User: The target is a BolA-like protein from Dothideomycetes.

Target sequence: MKLYSSASAVEAPDYLSEAERKVFTIIQEGLQPTKLEVQDISGGCGSMYGIDIVSEKFVGLPVIKQHRLVNQVLGEEIKKWHGVQLKTKAP

Starting antibody Fv, numbered sequentially along each chain: VH: EVQLLESGGGLVQPGGSLRLSCAASGFTFSSYLMSWVRQAPGKGLEWVSSISRGGGRTYYADSVKGRFTISRDNSKNTLYLQMNSLRAEDTAVYYCARAEGTDSDSIGAMDVWGQGTTVTVSS VL: QAVLTQPASLSASPGASASLTCTLRSGNNVDIYVIYWYQQKPGSPPQYLLRYLSDSFKQQGSGVPSRFSGSKDASANAGILLISGLQSEDEADYYCMIRHRQRAVFGGGTKLTVL

Modelled complex:
């Protein structure tokens, strides 16, 4: 029997770079995702990220509003980037 | 002319050691992440190890971790792979590859490859 | 399950197109991965062909003909290498690669036969 203690909190993997871990932690805290993957897709420059998020906070929102919520959570960090590839989904 | 030239391959018994070298020329060696990729006879490509531009970060495939050590000497434009505790399954052609990337991260495109050096591990 | 899966072989006629797939395992979304492609002819080292994240983020390798292009099939969770106008010299092994967990991961490779 799997306990719901694995509950909606994901942990940052130990293989993340410092920059990736910062992004992961911001999203973890802001959206309490049940699945989260973050990777630097700019070849390590920290200027473009691919992010795949599943969160209950997306329930009932169209994709544009889901992405807007992610942008709000990322705040000043996303302003530094040249781009982001977002994949968002409600559970 | 951008070139990578591997050397140091040969025949070695199981449990033995070899040190591979890769001499780089025609580009600013210290500006690139470097990788070793191997290919067993008749098999596909297997990434072995990568090292950051300054040498401060190293990455290894699980199959070689603890046995192989990647290093570089930017003053000599040379990449190295120290291979210890060799096994029959390490038999392969070993390629040196130049990759784009930064010290903070990860393997990008491997846009220049050497011709490879052959390592045979057999009794 | 392997992180990347490629069919072992594919045949196509000269002048036709070949579509080579590179499928990511369940749990890793192809849409957020840069897919790198390499060509290897017998007796030679691999050569970098191209990388593809999206139509707005892609890069052709130096000297690689424009008949080689990348794309993705999101419903199959796969990267695609398209080779149009097939020529006999396109007969080779083709490998996809991704960055996964700070490591390079290659697919098993596809042998393309042009006949």
């Amino acid at each position: 029997m799997k306990l719901y203690s694995s509950a909606s909190a994901v942990e940052a993997p130990d293989y993340l770079s410092e920059a990736e871990r910062k992004v992961f932690t911001i999203i973890q805290e802001g959206l309490q995702p049940t699945k989260l993957e973050v990777q630097d897709i700019s070849g390590g420059c920290g200027s473009m990220y691919g992010i795949d998020i599943v969160s209950e906070k997306f329930v009932g929102l169209p994709v544009i509003k889901q992405h807007r919520l992610v942008n709000q959570v990322l705040g000043e960090e996303i302003k530094k980037w040249h781009g982001v590839q977002l994949k968002t989904k409600a559970p | 002319e951008v070139q990578l030239l591997e050397s140091g391959g040969g025949l070695v018994q199981p449990g033995g050691s070899l040190r591979l070298s890769c001499a780089a020329s025609g580009f600013t060696f210290s500006s690139y992440l470097m990788s070793w990729v191997r290919q067993a006879p008749g098999k596909g490509l297997e990434w072995v190890s990568s090292i950051s531009r300054g040498g401060g970060r190293t990455y290894y495939a699980d199959s070689v971790k603890g046995r192989f050590t990647i290093s570089r000497d930017n003053s000599k434009n040379t990449l190295y792979l120290q291979m210890n505790s060799l096994r029959a399954e390490d038999t392969a052609v070993y390629y040196c590859a130049r990759a784009e990337g930064t010290d903070s991260d990860s393997i990008g495109a491997m846009d220049v490859w050497g011709q490879g050096t052959t390592v045979t591990v057999s009794s | 399950q392997a992180v990347l899966t490629q069919p072992a072989s594919l045949s196509a006629s000269p002048g036709a197109s070949a579509s080579l797939t590179c499928t990511l395992r369940s749990g890793n979304n192809v849409d957020i991965y840069v897919i790198y492609w390499y060509q290897q002819k017998p007796g030679s080292p691999p050569q970098y062909l191209l990388r593809y994240l999206s139509d707005s983020f892609k890069q052709q390798g130096s000297g690689v003909p424009s008949r080689f292009s990348g794309s993705k099939d999101a419903s199959a969770n796969a990267g695609i290498l398209l080779i149009s106008g097939l020529q006999s010299e396109d007969e080779a092994d083709y490998y996809c690669m991704i960055r996964h967990r700070q490591r390079a991961v290659f697919g098993g490779g596809t042998k393309l036969t042009v006949l």

All structures and binding effects here are computed predictions, not experimental findings.

What does light-chain p.Leu53Phe do?

Reply: It is predicted to strengthen binding greatly and gives the new working design. In CDR-L2, leucine contacts target Ile41, while phenylalanine also reaches target Gln85, probably because its broad ring covers more surface. Light-chain Tyr33 and Arg99 gain hydrogen bonds to target Gln39, and light-chain Phe57 now meets target Ile41.

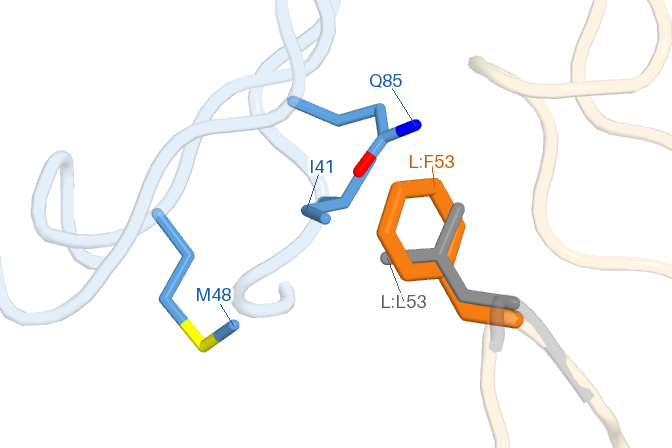
Light-chain p.Leu53Phe, with the old side chain gray, the new one orange, and target Ile41, Met48 and Gln85 blue. Only one of the repeated predictions is pictured each time, with dashes for its possible hydrogen bonds; the text counts only contacts that most of the models share.

User: What about light-chain p.Ile32Thr?

Reply: This ranks far worse, so isoleucine stays. It sits in CDR-L1 against target Glu37, Gln39, Gly50 and Ile51, whereas the threonine variant cannot be placed reliably. A smaller, more polar side chain probably fills that patch poorly.

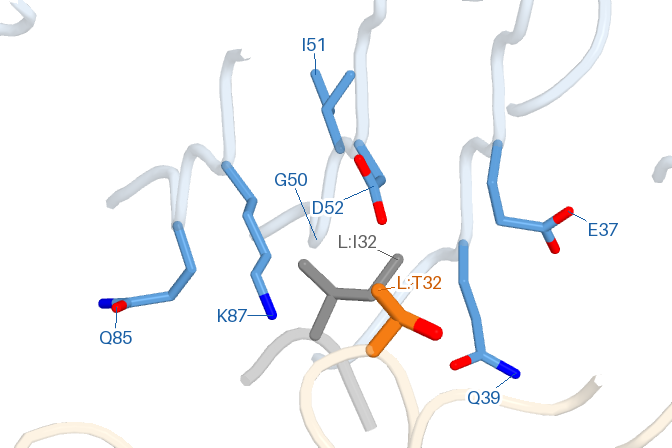
Light-chain p.Ile32Thr beside target Glu37, Gln39, Gly50 and Ile51.

User: And light-chain p.Asn29Ile with p.Tyr33Asp?

Reply: The pair is predicted to be very harmful and is dropped. In CDR-L1, Ile29 rests against target Lys87, which asparagine only grazes. Light-chain Asp33 keeps tyrosine's hydrogen bond to target Gln39, but loses the bond to target Glu37 and the ring's packing against both. New bonds elsewhere, including a salt bridge from light-chain Arg101 to target Glu37, do not compensate. Losing the ring may be the main cost, though neither swap is tested alone.

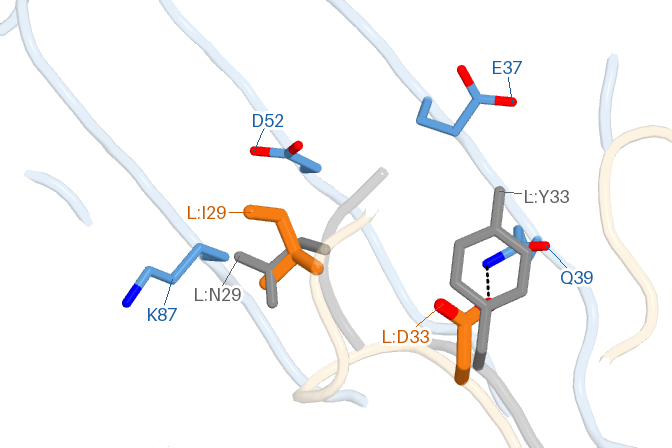
Light-chain p.Asn29Ile and p.Tyr33Asp with target Glu37, Gln39, Asp52 and Lys87.

User: How do light-chain p.Ile32Gln and p.Arg101Leu fare?

Reply: They are far inferior by the score and are not kept. In the working design, light-chain Ile32 lies against the target's strands and Arg101, in CDR-L3, against target Tyr15. The variant has no dependable binding geometry, so the blame cannot be divided.

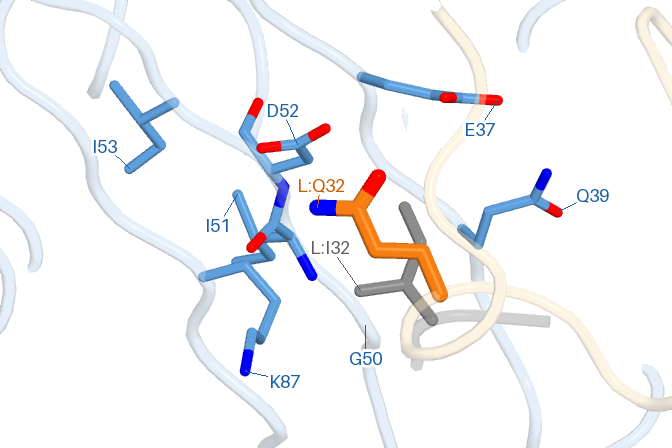
Light-chain p.Ile32Gln, overlaid on the earlier design's pose, near target Glu37, Gln39, Gly50 and Ile51.

User: What happens with light-chain p.Tyr33Gln and p.Arg101Ile?

Reply: Binding is predicted to weaken sharply, and the working design stands. These swaps remove the tyrosine bonded to target Glu37 and Gln39 and the arginine beside target Tyr15. Either loss could matter, and the new complex is too uncertain to show what replaces them.

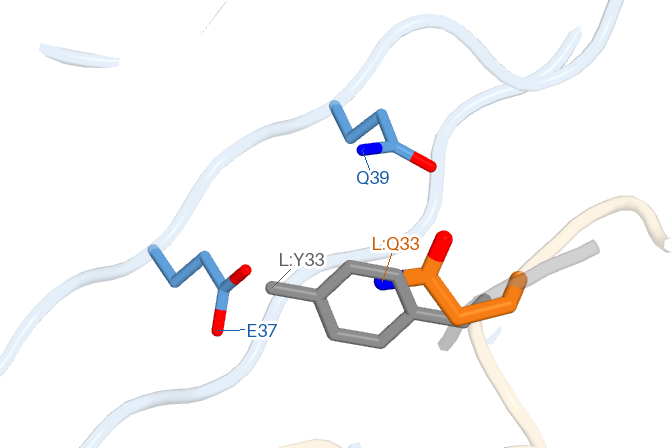
Light-chain p.Tyr33Gln with target Glu37 and Gln39.

User: What does light-chain p.Phe53Met do?

Reply: It ranks worse, so phenylalanine remains. Methionine still touches target Ile41 and Gln85, so the contacts alone do not explain the drop. A flat, rigid ring may fit there better than either flexible methionine or branched leucine.

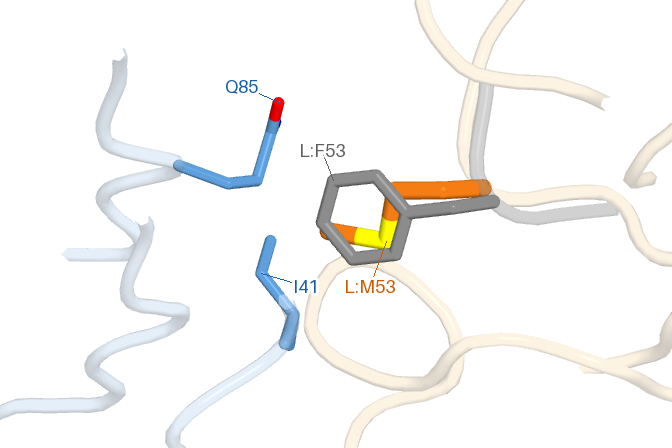
Light-chain p.Phe53Met beside target Ile41 and Gln85.

User: And light-chain p.Asp31Pro with p.Tyr33Val?

Reply: This step is predicted to be very harmful and is discarded. No trustworthy complex emerges. Proline cannot make aspartate's salt bridge to target Lys87 and may distort CDR-L1, while valine cannot supply tyrosine's hydrogen bonds to target Glu37 and Gln39. Their separate effects are unknown.

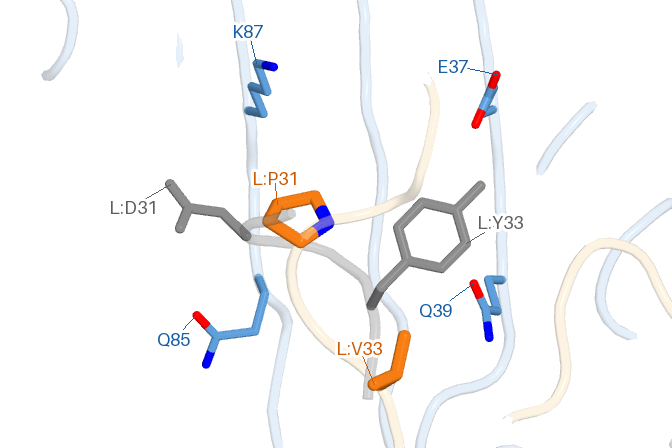
Light-chain p.Asp31Pro and p.Tyr33Val with target Glu37, Gln39, Gln85 and Lys87.

User: How does heavy-chain p.Asp105Asn fare?

Reply: It ranks better and joins the working design. Aspartate at this CDR-H3 position has no consistent partner, while asparagine settles against target Gly43. A neutral amide is plausibly easier than a charged group to place beside the exposed backbone of a glycine-rich loop.

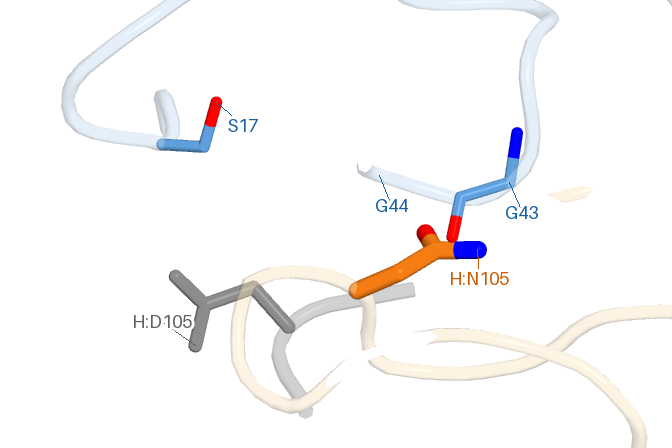
Heavy-chain p.Asp105Asn near target Ser17, Gly43 and Gly44.

User: What about light-chain p.Phe53Arg?

Reply: Predicted binding weakens greatly, so phenylalanine stays. Its ring lies against target Ile41 and Gln85, whereas the arginine variant finds no convincing placement. Burying a charge beside that hydrophobic isoleucine is probably costly.

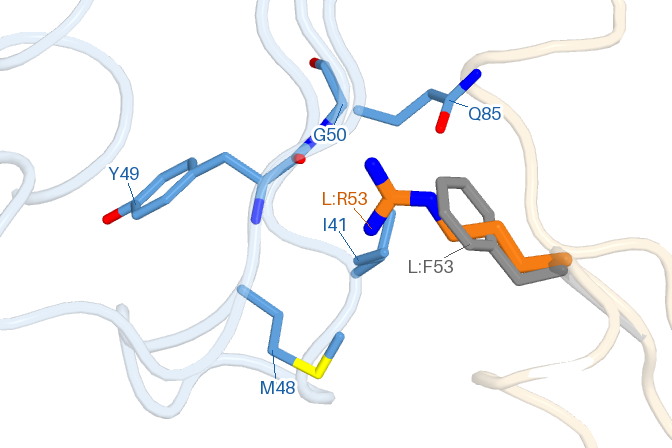
Light-chain p.Phe53Arg, overlaid on the earlier design's pose, near target Ile41, Met48 and Gln85.

User: And light-chain p.Arg99Asn?

Reply: That is far inferior by the score and is set aside. From CDR-L3, arginine forms a salt bridge with target Glu20 and hydrogen bonds to target Gln39 and the Asp40 backbone. Asparagine merely brushes target Gln39, and light-chain Tyr33 loses its bond to that residue. Both reach and positive charge appear to matter.

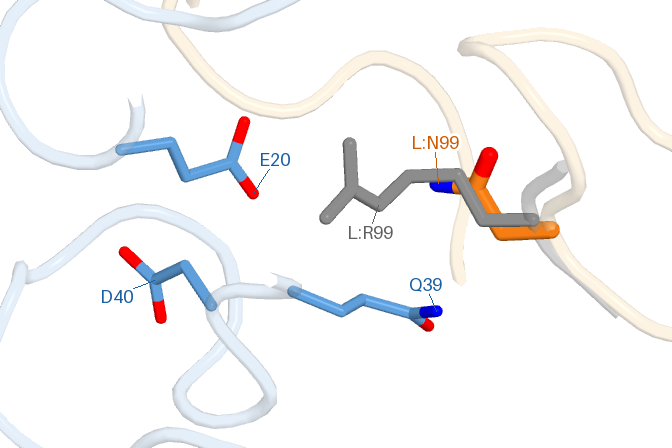
Light-chain p.Arg99Asn with target Glu20, Gln39 and Asp40.

User: What comes of heavy-chain p.Ser104Gly with light-chain p.Val34Leu?

Reply: Together they are predicted to be harmless but bring no clear gain, so neither is kept. Glycine gives up serine's contact with target Gly44, and leucine, in CDR-L1, only skims target Ile41, where valine sits snugly. These contacts may contribute little, unless the swaps offset each other.

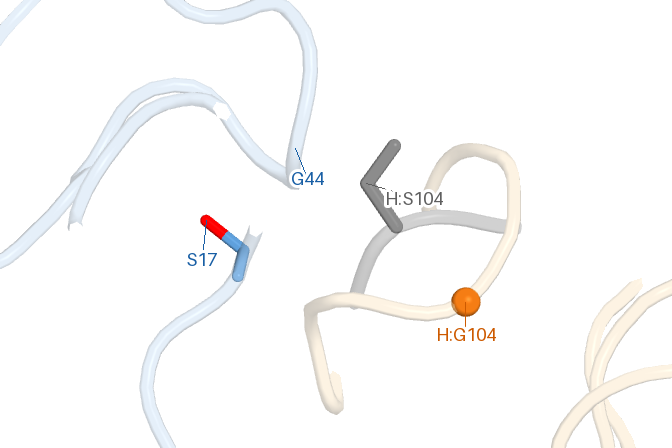
Heavy-chain p.Ser104Gly near target Ser17 and Gly44.

User: How about light-chain p.Ile32Glu?

Reply: It is predicted to weaken binding severely, and isoleucine remains. Its fit against target Glu37, Gln39, Gly50 and Ile51 gives way to an unresolved complex. Repulsion from target Glu37 may contribute, but neutral threonine also fares badly, which suggests a need for nonpolar bulk.

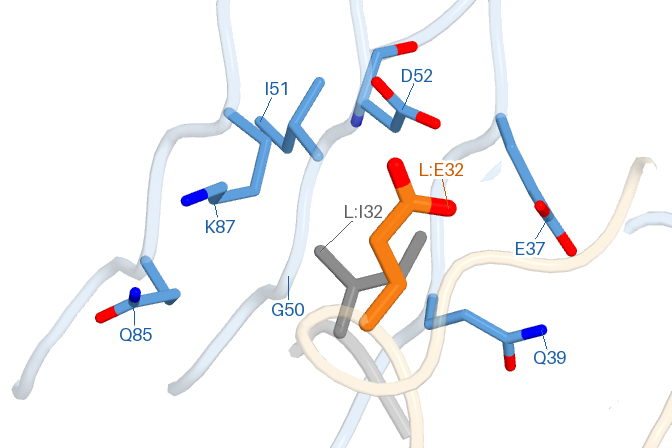
Light-chain p.Ile32Glu, overlaid on the earlier design's pose, near target Glu37, Gln39, Gly50 and Ile51.

User: What does heavy-chain p.Thr102Ser do?

Reply: It ranks about the same, and the working design keeps threonine. Both residues hydrogen-bond from CDR-H3 to the backbone of target Gly43 and Gly44. Serine retains the hydroxyl, so threonine's methyl group seems dispensable.

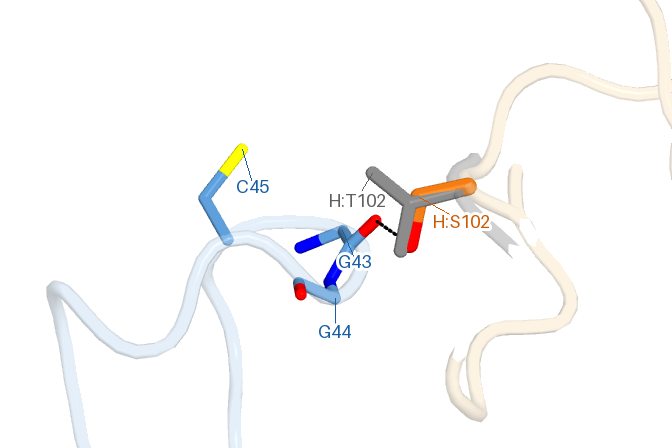
Heavy-chain p.Thr102Ser beside target Gly43, Gly44 and Cys45.

User: And heavy-chain p.Thr102His with light-chain p.Gln102Leu?

Reply: The combination ranks worse and is dropped. Histidine adds contact with target Cys45 but loses threonine's hydrogen bond to the target Gly44 backbone. In CDR-L3, leucine leans on target Tyr15 as glutamine does. The missing hydroxyl is a possible cause, though either swap could be responsible.

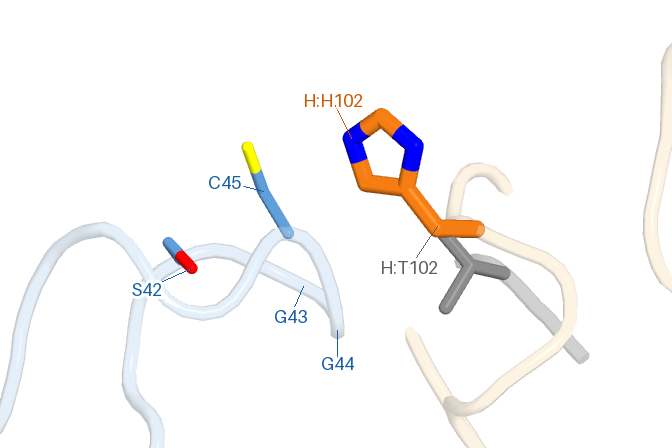
Heavy-chain p.Thr102His with target Ser42, Gly43, Gly44 and Cys45.

User: What about heavy-chain p.Thr102Val with light-chain p.Tyr33Trp?

Reply: This step is predicted to be very harmful, so neither swap carries forward. Valine loses threonine's hydrogen bonds to the target's glycine loop and makes only glancing contact. Tryptophan still covers target Glu37 and Gln39, but without tyrosine's hydrogen bonds. Each swap removes a hydroxyl, suggesting that packing alone is insufficient at one or both sites.

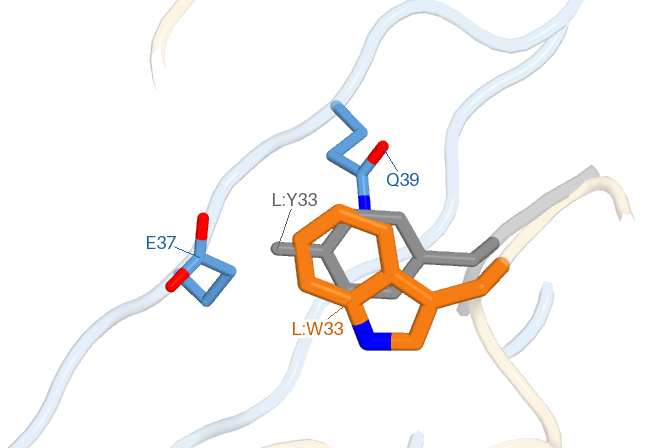
Light-chain p.Tyr33Trp beside target Glu37 and Gln39.

User: How do light-chain p.Phe57His and p.Gln102Asn fare?

Reply: They are superior by the score, and both enter the working design. In CDR-L2, histidine keeps phenylalanine's contact with target Met48 and trades packing against target Ile41 for a hydrogen bond to its backbone. Asparagine stays against target Tyr15 and adds a bond to its backbone, while heavy-chain Ser104 bonds to the target Gly44 backbone. These polar contacts may explain the gain, but neither swap can be credited alone.

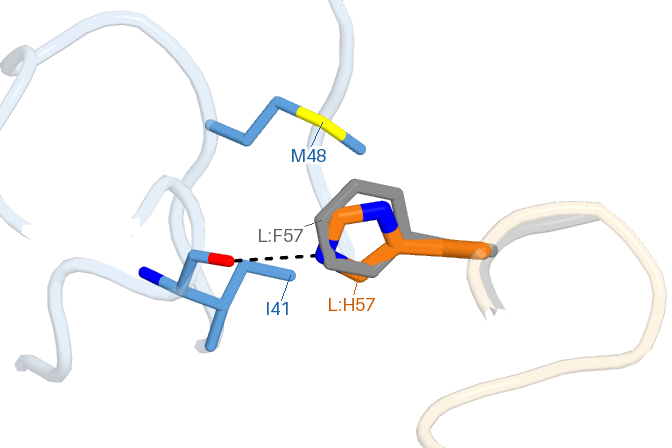
Light-chain p.Phe57His with target Ile41 and Met48.

User: Which design ranks best overall?

Reply: The best carries heavy-chain p.Asp105Asn and light-chain p.Leu53Phe, p.Phe57His and p.Gln102Asn. It ranks far better than the start, and its interface is predicted with confidence.

Final sequence: VH: EVQLLESGGGLVQPGGSLRLSCAASGFTFSSYLMSWVRQAPGKGLEWVSSISRGGGRTYYADSVKGRFTISRDNSKNTLYLQMNSLRAEDTAVYYCARAEGTDSNSIGAMDVWGQGTTVTVSS VL: QAVLTQPASLSASPGASASLTCTLRSGNNVDIYVIYWYQQKPGSPPQYLLRYFSDSHKQQGSGVPSRFSGSKDASANAGILLISGLQSEDEADYYCMIRHRNRAVFGGGTKLTVL

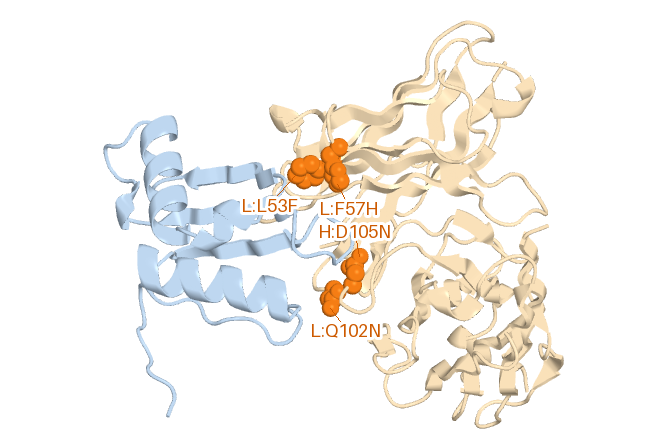
The whole final complex, with the target pale blue, the binder pale orange and side chains that differ from the start as orange spheres.

User: What does this target want from a binder?

Reply: Along the target's strands, the predictions favor nonpolar light-chain Ile32 against target Gly50 and Ile51, and aromatic light-chain Phe53 against target Ile41 and Gln85. They also favor long, positive light-chain Arg99 reaching target Glu20. Light-chain Tyr33 offers a ring and hydroxyl to target Glu37 and Gln39, and light-chain Asp31 a negative charge to target Lys87, although the evidence for both comes from paired swaps.

At the target's loops, the predictions favor neutral side chains that can hydrogen-bond to backbone. These are heavy-chain Thr102 or Ser102 and Asn105 near target Gly43 and Gly44, and, as a pair, light-chain His57 and Asn102 near target Ile41 and Tyr15.

They disfavor polar replacements for light-chain Ile32, nonaromatic or charged ones for Phe53, a short neutral residue in place of Arg99, and combinations that remove Tyr33.